# Side-chain substitutions in a minibinder against a DUF4440 protein

The site on this gammaproteobacterial DUF4440 domain-containing protein posed a mixed chemical problem: a binder had to cover exposed nonpolar side chains while accommodating the polar groups and charges among them.

Target sequence: MKLNLKLFFLLTTIFISSCSDEKLSPEDEIKKYIESAKLAAENRSFSDLAELIDDNYRDQNKLDKKQLAKKAQAYFYLNQNIHLLTKINNITLQDDNNAFVVLHIAMAANIIADSNALTSLRAQVYKFELLLIKKDSWFLQQAKWQVATVKDML

Starting minibinder, 69 residues: DEDVREFIARNLPSAIAAGRVRARRTRNPRLAARYRSIVRRLEAARGTDGLLTALLNFFEELRELDAED

Predicted structure:
């Protein structure tokens, strides 16, 4: 009786331990990164966006982190009611700490200079190609973007 | 998807209004007809699975018409 009870507790402990999985996959981590970037932009939060950009950010247009953040700031000054719809087309894990992401973003906002809410609405689709680096979390190391069409998003 | 429904809910009424205002304001009767046409296609997509596609196509077409106007 005592031996069977000890064996029962051991088996129960093993089952509880083996049913736990707390670690997100790298792809799920990157999806959460994209959601964080979306929320930061929709909240017009420069500090939240800046925390997602690697300090050594550099892109093909020779922009650094400070210059990229200034472009975002200019957009926030000119636009309100920012709403993003994101579609991740591809996540390529180059290694444990480097990823390449292709996504499309539909960006809708009201132009602040036009006080008429019914006529100020603009939207456009962009294609983004992101190079992400993982340190403590994922950070944007490089971005390339261009105007895209709805066909390319769908 | 909740993100898709929210995007549509926030933008669909304003998109329709934007097209209608442009149709009334433009001095080009051919562009006025084209503005009305894209609005009608967007309205026809209400209640269908294609509503997001129609909304995004509407914005693309609106931008193209505005560049011609």
């Amino acid at each position: 009786m005592k031996l069977n009870l000890k064996l029962f507790f051991l088996l129960t402990t093993i089952f509880i331990s083996s049913c736990s999985d707390e670690k997100l996959s790298p792809e799920d981590e990157i999806k959460k990164y994209i959601e964080s970037a979306k929320l930061a932009a929709e909240n017009r939060s420069f500090s939240d966006l800046a925390e997602l950009i690697d300090d050594n950010y550099r892109d093909q247009n020779k922009l650094d982190k400070k210059q990229l953040a200034k472009k975002a700031q200019a957009y926030f000054y000119l636009n309100q009611n920012i709403h993003l719809l994101t579609k991740i087309n591809n996540i390529t894990l180059q290694d444990d700490n480097n990823a390449f992401v292709v996504l499309h973003i539909a960006m809708a906002a009201n132009i602040i200079a036009d006080s008429n809410a019914l006529t100020s609405l603009r939207a456009q689709v962009y294609k983004f190609e992101l190079l992400l680096i993982k340190k403590d979390s994922w950070f944007l190391q490089q971005a390339k973007w261009q105007v895209a069409t709805v066909k390319d998003m769908l | 998807d909740e993100d898709v429904r929210e995007f549509i809910a926030r933008n669909l009424p304003s998109a329709i209004a934007a097209g209608r205002v442009r149709a009334r304001r433009t001095r080009n009767p051919r562009l006025a007809a084209r503005y009305r046409s894209i609005v009608r296609r967007l309205e026809a997509a209400r209640g269908t699975d294609g509503l997001l596609t129609a909304l995004l196509n509407f914005f693309e077409e609106l931008r193209e018409l505005d560049a011609e106007d």

In the starting model, binder helix 1 ran from target Lys38, past the strand bearing His83 and Leu85, to the loop at Leu118 and Thr119. Binder helix 3 covered target Leu121, Ala123, Val150 and Leu154. All structures and outcomes came from comparing computed predictions, and none was measured. Each variant carried substitutions in the running best, initially the starting binder, and was judged against it.

## The central strands and adjoining loop

The predicted outcome of Phe7 to Tyr, Phe59 to Tyr and Glu60 to Trp was a large loss of binding. Binder Phe7 had rested on target His83, Leu84, Leu85 and Ala108, Phe59 on target Leu121 and Ala123, and Glu60 on target Val150. The variant could not be placed reliably. Burying hydroxyls may have been costly, but their effect was inseparable from the tryptophan's.

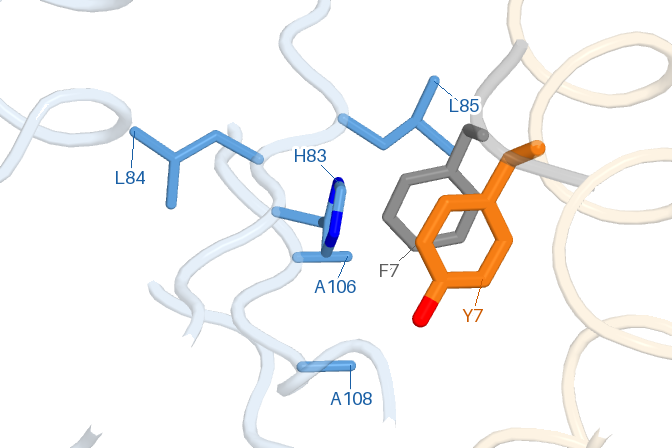
Phe7 to Tyr, with the old side chain gray, the new one orange, and target His83, Leu84, Leu85 and Ala108 blue. Throughout, dashed lines are the polar contacts of just the one model drawn; the description keeps to bonds found in a majority of the models.

With Ala15 to Ile and Val21 to Gln, the binder was predicted to underperform the running best by a wide margin. Ala15 had grazed target Leu121, and Val21 had lain against target Thr119. No dependable complex emerged, so crowding by the branched isoleucine remained conjecture.

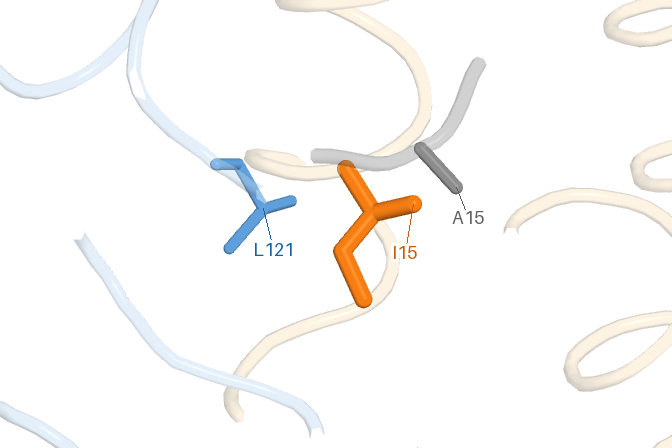
Ala15 to Ile beside target Leu121.

For modelled binding, Ala15 to Lys, Val21 to Thr and Arg22 to Val were strongly detrimental. Binder Arg22 had sat near the like-charged target Arg122. Any relief from removing that charge was apparently outweighed, perhaps by lysine near target Leu121 or altered packing at target Thr119, although the new geometry was uncertain.

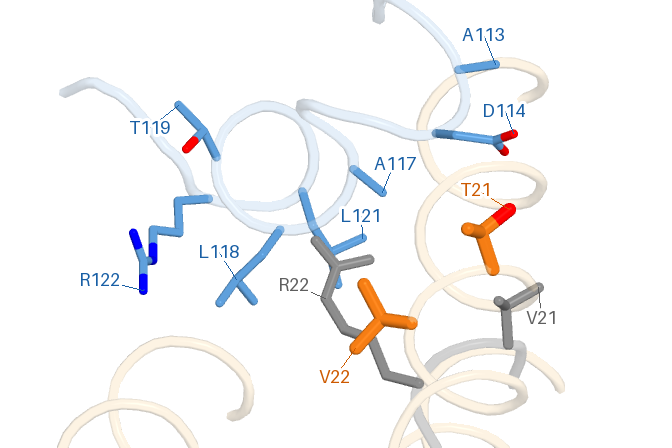
Arg22 to Val and Val21 to Thr near target Leu118, Thr119, Leu121 and Arg122.

The form carrying Arg22 to Tyr, Thr53 to Phe and Leu56 to Ser was expected to grip the target far less tightly. Thr53 had contacted target Leu154, and Leu56 target Val150. Serine plausibly left nonpolar surface uncovered, but there was no trustworthy arrangement to confirm this.

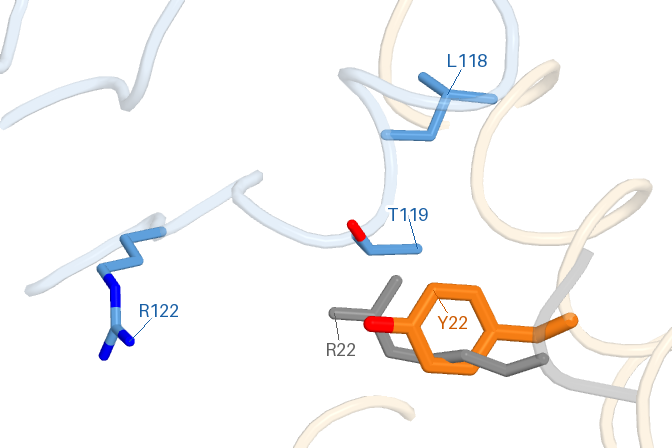
Arg22 to Tyr near target Leu118, Thr119 and Arg122.

The computed outcome of Asn11 to Ser, Val21 to Asn and Leu56 to Trp was a loss of binding. Asn11 had skimmed target His83, Ala108 and Leu121, while Val21 and Leu56 had met target Thr119 and Val150, respectively. The new contacts were unresolved; tryptophan may have overfilled the space leucine occupied.

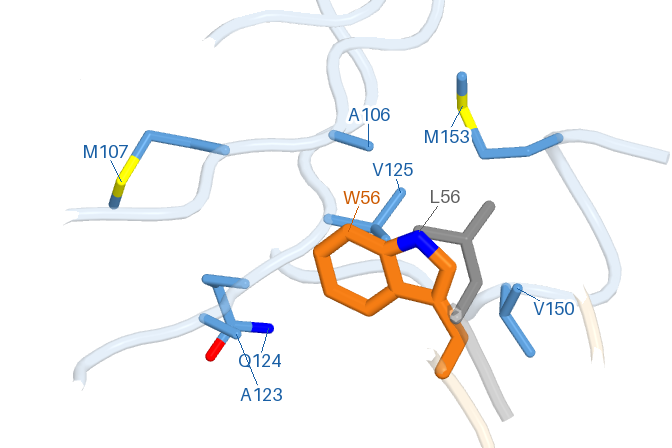
Leu56 to Trp among target Ala106, Ala123, Val150 and Met153.

A variant with Asn11 to Gln, Ala18 to Val and Arg22 to Met fell far below the running best in the prediction. Ala18 had only brushed target Leu118, and the contacts of binder Asn11 were similarly light. Larger residues might not have fitted there, but the binder's position was too uncertain to tell.

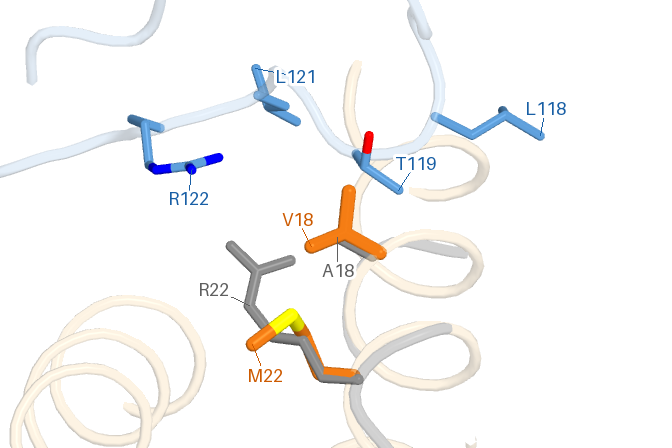
Arg22 to Met and Ala18 to Val, overlaid on the earlier pose, near target Leu118, Thr119 and Arg122.

As far as predicted binding went, Val4 to Gly, Ala15 to Leu and Glu60 to Phe were highly detrimental. Glycine removed the side chain that had covered target Leu85 and may have loosened helix 1. The other substitutions added bulk near target Leu121 and Val150, and no convincing binding mode remained.

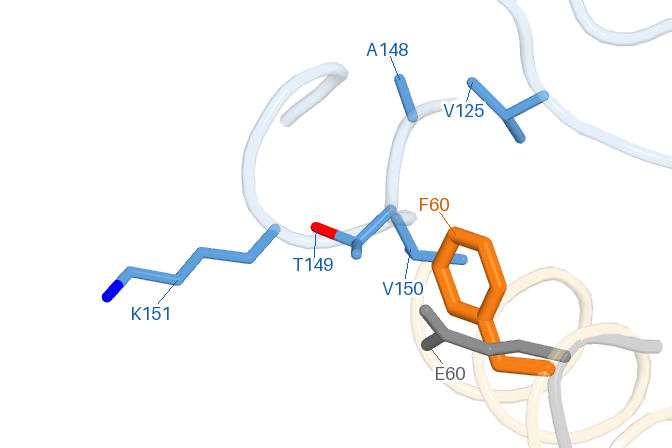
Glu60 to Phe, overlaid on the earlier pose, near target Val125, Thr149, Val150 and Lys151.

## The surfaces around target Thr119 and Val150

The Arg25 to Lys, Asn57 to Phe and Arg63 to Tyr form was predicted to hold the target less tightly. Arg25 had lightly touched target Asn116 and Thr119, and Asn57 target Val150. Binder Arg63 had hydrogen-bonded to the target Ala123 backbone and leaned on Gln124. Tyrosine may not have reproduced that bond, though the variant's placement was unreliable.

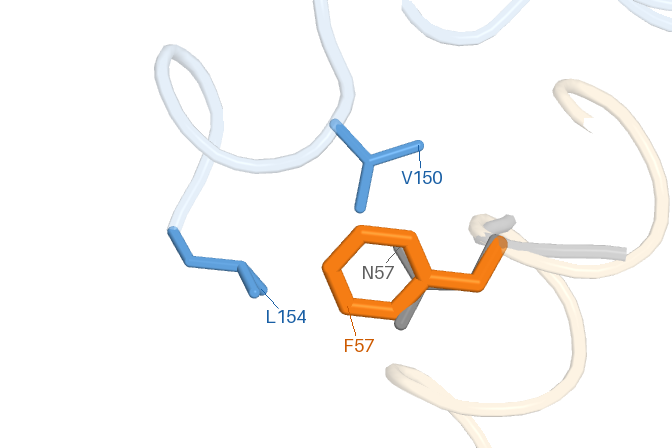
Asn57 to Phe beside target Val150 and Leu154.

The outcome of Val21 to Glu and Asn57 to Leu was a predicted gain in binding. Glu21 kept valine's contact with target Thr119 and also reached Leu118, while binder Leu57 settled against target Val150, which asparagine had only grazed. Either glutamate's longer reach or leucine's nonpolar surface could have helped. This variant became the running best.

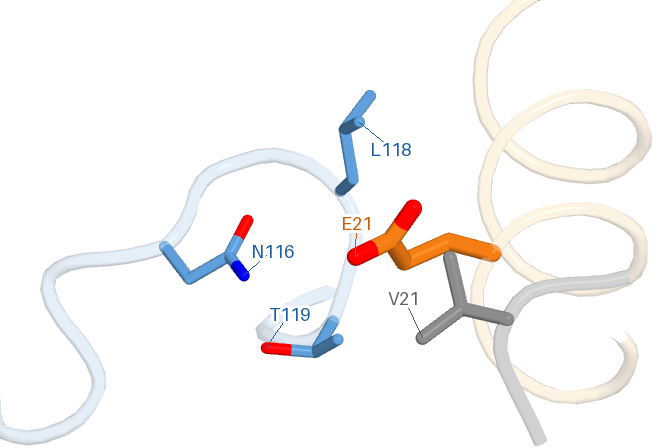
Val21 to Glu beside target Asn116, Leu118 and Thr119.

With Arg22 to Gln, Leu57 to Asp and Leu62 to Gln, the modelled binder outperformed the running best. Gln22 gave up a hydrogen bond to the target Thr119 backbone but stayed against that residue, and no longer put a positive charge near target Arg122. Where Leu62 had scarcely met target Leu121, Gln62 hydrogen-bonded to its backbone and, along with binder Phe59, contacted target Arg122. These gains apparently outweighed the lighter contact of Asp57 with target Val150 and the loss of a salt bridge from binder Asp3 to target Lys38. All three substitutions were carried forward.

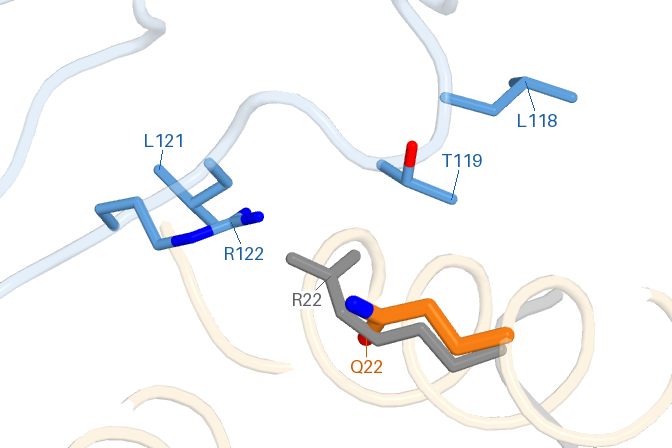
Arg22 to Gln near target Thr119, Leu121 and Arg122.

For computed binding, Ala18 to Arg and Leu52 to Met were severely detrimental. Ala18 had bordered target Leu118 and Thr119, and Leu52 had spanned target Leu85 and Leu154. The complex became ill-defined, possibly because arginine crowded the loop or returned positive charge near target Arg122.

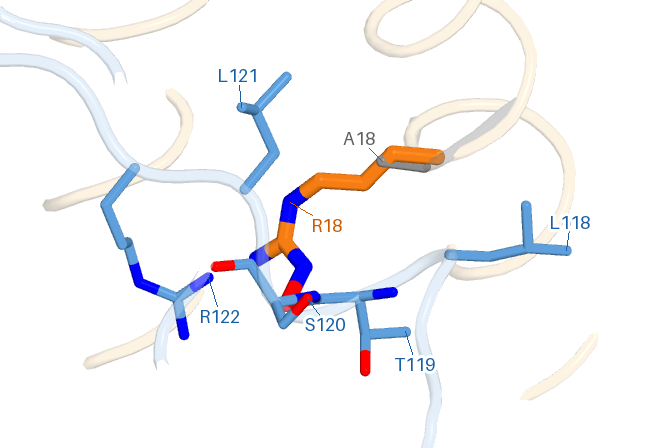
Ala18 to Arg near target Leu118, Thr119 and Arg122.

The Leu52 to Asp and Glu60 to Gln form was expected to grip less tightly. Asp52 lost leucine's contact with target Leu85 and hardly reached Leu154, and binder Leu56 parted from target Met153. Gln60, like the glutamate, only skirted target Thr149 and Val150. The likelier cause was therefore a short, charged side chain facing a nonpolar patch.

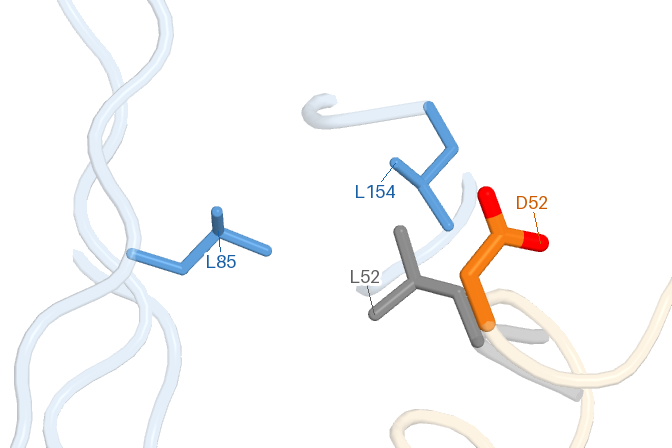
Leu52 to Asp beside target Leu85 and Leu154.

The predicted result of Arg10 to Tyr and Phe59 to Gln was a large loss of binding. Arg10 had hydrogen-bonded to target His83, and Phe59 had covered target Leu121, Arg122 and Ala123. Losing either the arginine's bond or the phenyl ring's broad surface could explain why the binder found no well-defined position.

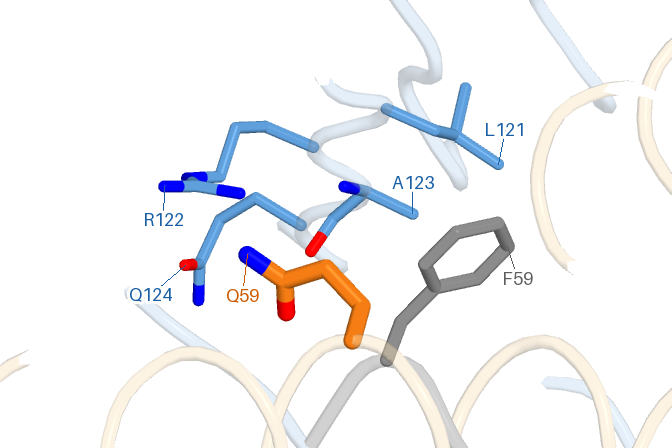
Phe59 to Gln against target Leu121, Arg122, Ala123 and Gln124.

## Along binder helix 1

Carrying Asp3 to Glu, Val4 to Ala and Glu6 to Arg, the binder was computed to outperform the running best. Asp3 had by then been in marginal contact with target Lys38 and Leu85. Glu3, one methylene longer, formed a salt bridge with target Lys38, lay against Leu85 and Thr86, and hydrogen-bonded to the Thr86 side chain and backbone. That reach probably offset the thinner contact of Ala4 with target Leu85, the like charge of Arg6 near target Lys38, and the separation of binder Leu52 from target Leu154. The set was retained.

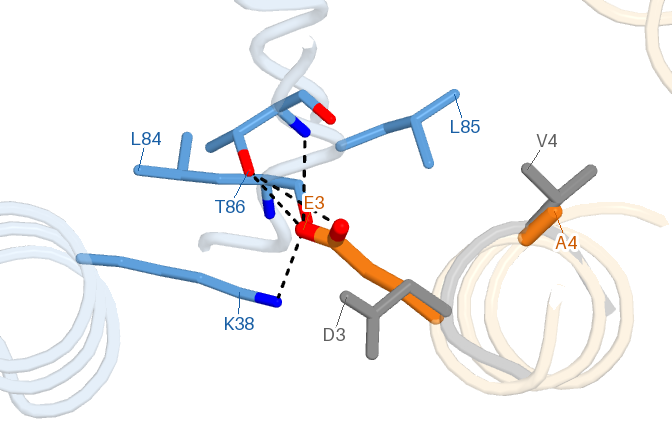
Asp3 to Glu and Val4 to Ala near target Lys38, Leu85 and Thr86.

For predicted binding, Ala4 to Ser, Arg25 to Leu and Asp57 to Asn were beneficial. Local contacts did not explain this: binder positions 4 and 57 still only brushed target Leu85 and Val150, and Leu25 touched target Asn116 less than arginine had. Elsewhere, binder Leu56 gained target Leu154 and binder Glu60 hydrogen-bonded to the target Val150 backbone, suggesting that helix 3 had resettled. This variant became the running best.

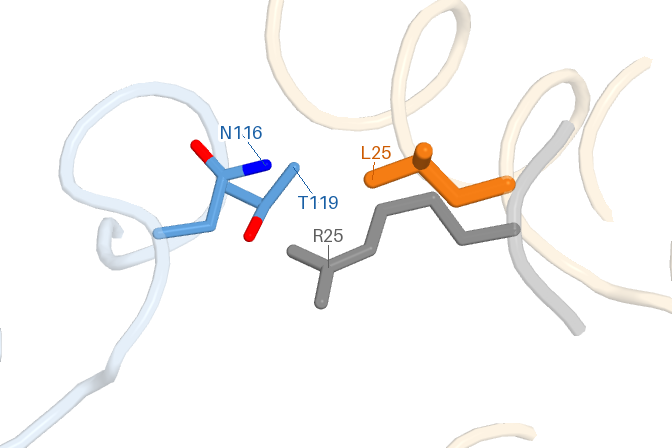
Arg25 to Leu beside target Asn116 and Thr119.

The Asn11 to Phe, Ala18 to Asp and Gln62 to Leu form was modelled as gripping far less tightly. Asn11 had lain at the edge of target His83, Ala108 and Leu121, and Ala18 against target Thr119. No credible complex resulted. Added bulk or charge may have interfered, and leucine's side chain could not replace the hydrogen bond from Gln62 to target Leu121.

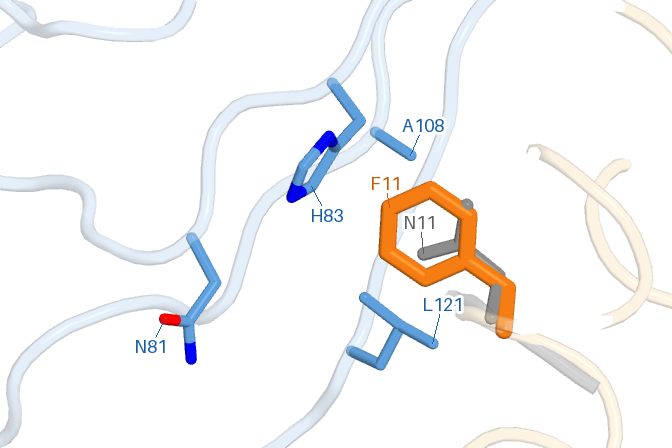
Asn11 to Phe among target Asn81, His83, Ala108 and Leu121.

The outcome of Glu3 to Ile and Arg10 to Gln was a large computed loss of binding. Ile3 made no persistent contact, forfeiting the network with target Lys38, Leu85 and Thr86. Gln10 kept the hydrogen bond to target His83 but lacked arginine's salt bridge to target Glu42. Binder Ala18, Glu60 and Arg63 also lost interactions, suggesting that the charge pairs had helped seat the whole binder.

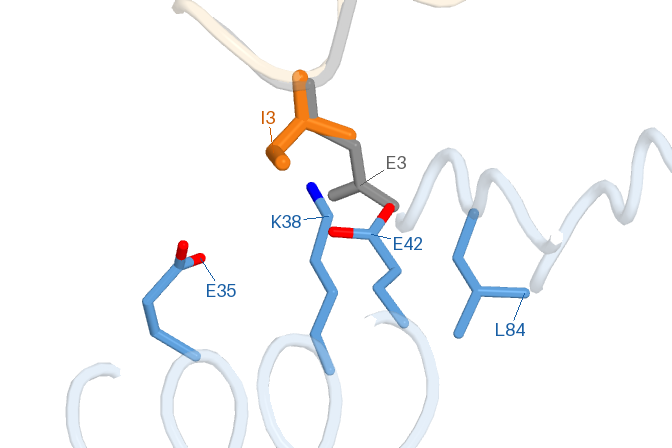
Glu3 to Ile, with the old binder overlaid on the new pose, near target Glu35, Lys38, Glu42 and Leu84.

## The strand at target Leu121 and Arg122

With Phe59 to Ile and Gln62 to Met, the binder was predicted to fall far short of the running best. Its placement became doubtful. Isoleucine lacked the flat ring that had covered target Leu121 through Ala123, and methionine lacked the amide that had bonded to the target Leu121 backbone; either loss may have mattered.

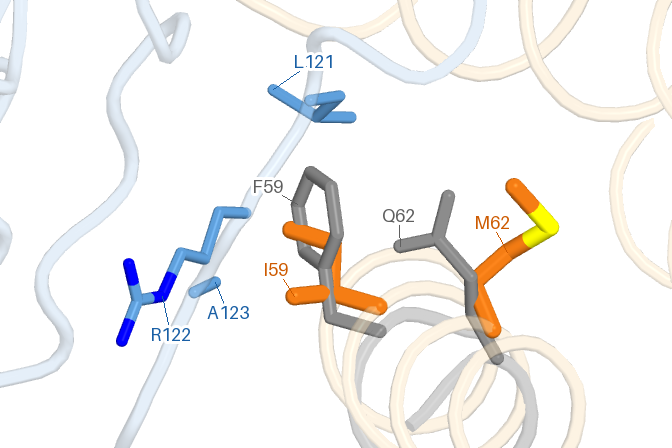
Phe59 to Ile and Gln62 to Met against target Leu121, Arg122 and Ala123.

In terms of expected binding, Glu21 to Leu and Gln62 to Arg were strongly detrimental. Arg62 hydrogen-bonded to the target backbone at Thr119 as well as Leu121, but brought positive charge near target Arg122. Binder positions 18 and 21 shifted from target Thr119 to Leu118, while Gln22 lost target Thr119 and Leu56 lost target Leu154. Repulsion, altered loop packing or both probably outweighed the added bond.

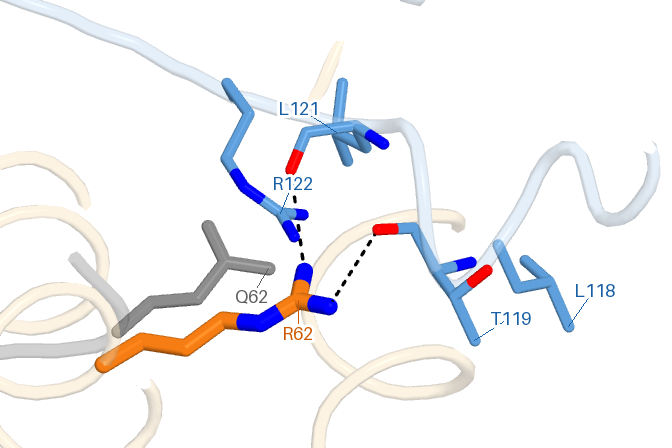
Gln62 to Arg near target Thr119, Leu121 and Arg122.

## The interface as a whole

The best design carried Asp3 to Glu, Val4 to Ser, Glu6 to Arg, Val21 to Glu, Arg22 to Gln, Arg25 to Leu and Leu62 to Gln, with position 57 restored to Asn. It was predicted to bind far better than the start, with a confidently modelled interface.

Final sequence: DEESRRFIARNLPSAIAAGREQARLTRNPRLAARYRSIVRRLEAARGTDGLLTALLNFFEEQRELDAED

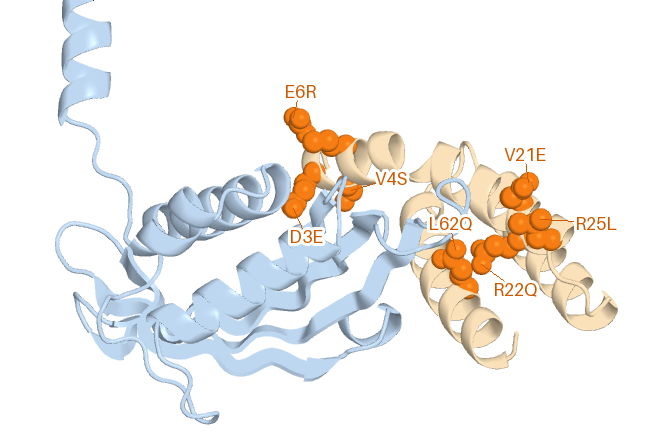
The final complex, with the target pale blue, the binder pale orange, and side chains that differ from the start as orange spheres.

The predictions favored a nonpolar centre: binder Phe7 over target His83 to Leu85 and Ala108, binder Phe59 over target Leu121 to Ala123, and binder leucines 52 and 56 against target Leu85, Val150 and Leu154.

Around it they favored long, complementary polar side chains. In the final model, binder Glu3, Arg10 and Asp66 paired with target Lys38, Glu42 and Arg122, respectively. Binder Glu60 and Gln62 hydrogen-bonded to the target backbone at Val150 and Leu121, and binder Arg63 to target Gln124. Target Thr119 was met by the binder's small Ala18, together with Glu21 and neutral Gln22.

The predictions disfavored variants that replaced either central phenylalanine, made binder position 52 or 56 polar, enlarged binder Ala15 or Ala18, removed the helix 1 salt bridges, or added positive charge near target Arg122. Because every variant combined substitutions, each of these single-position preferences remained an inference.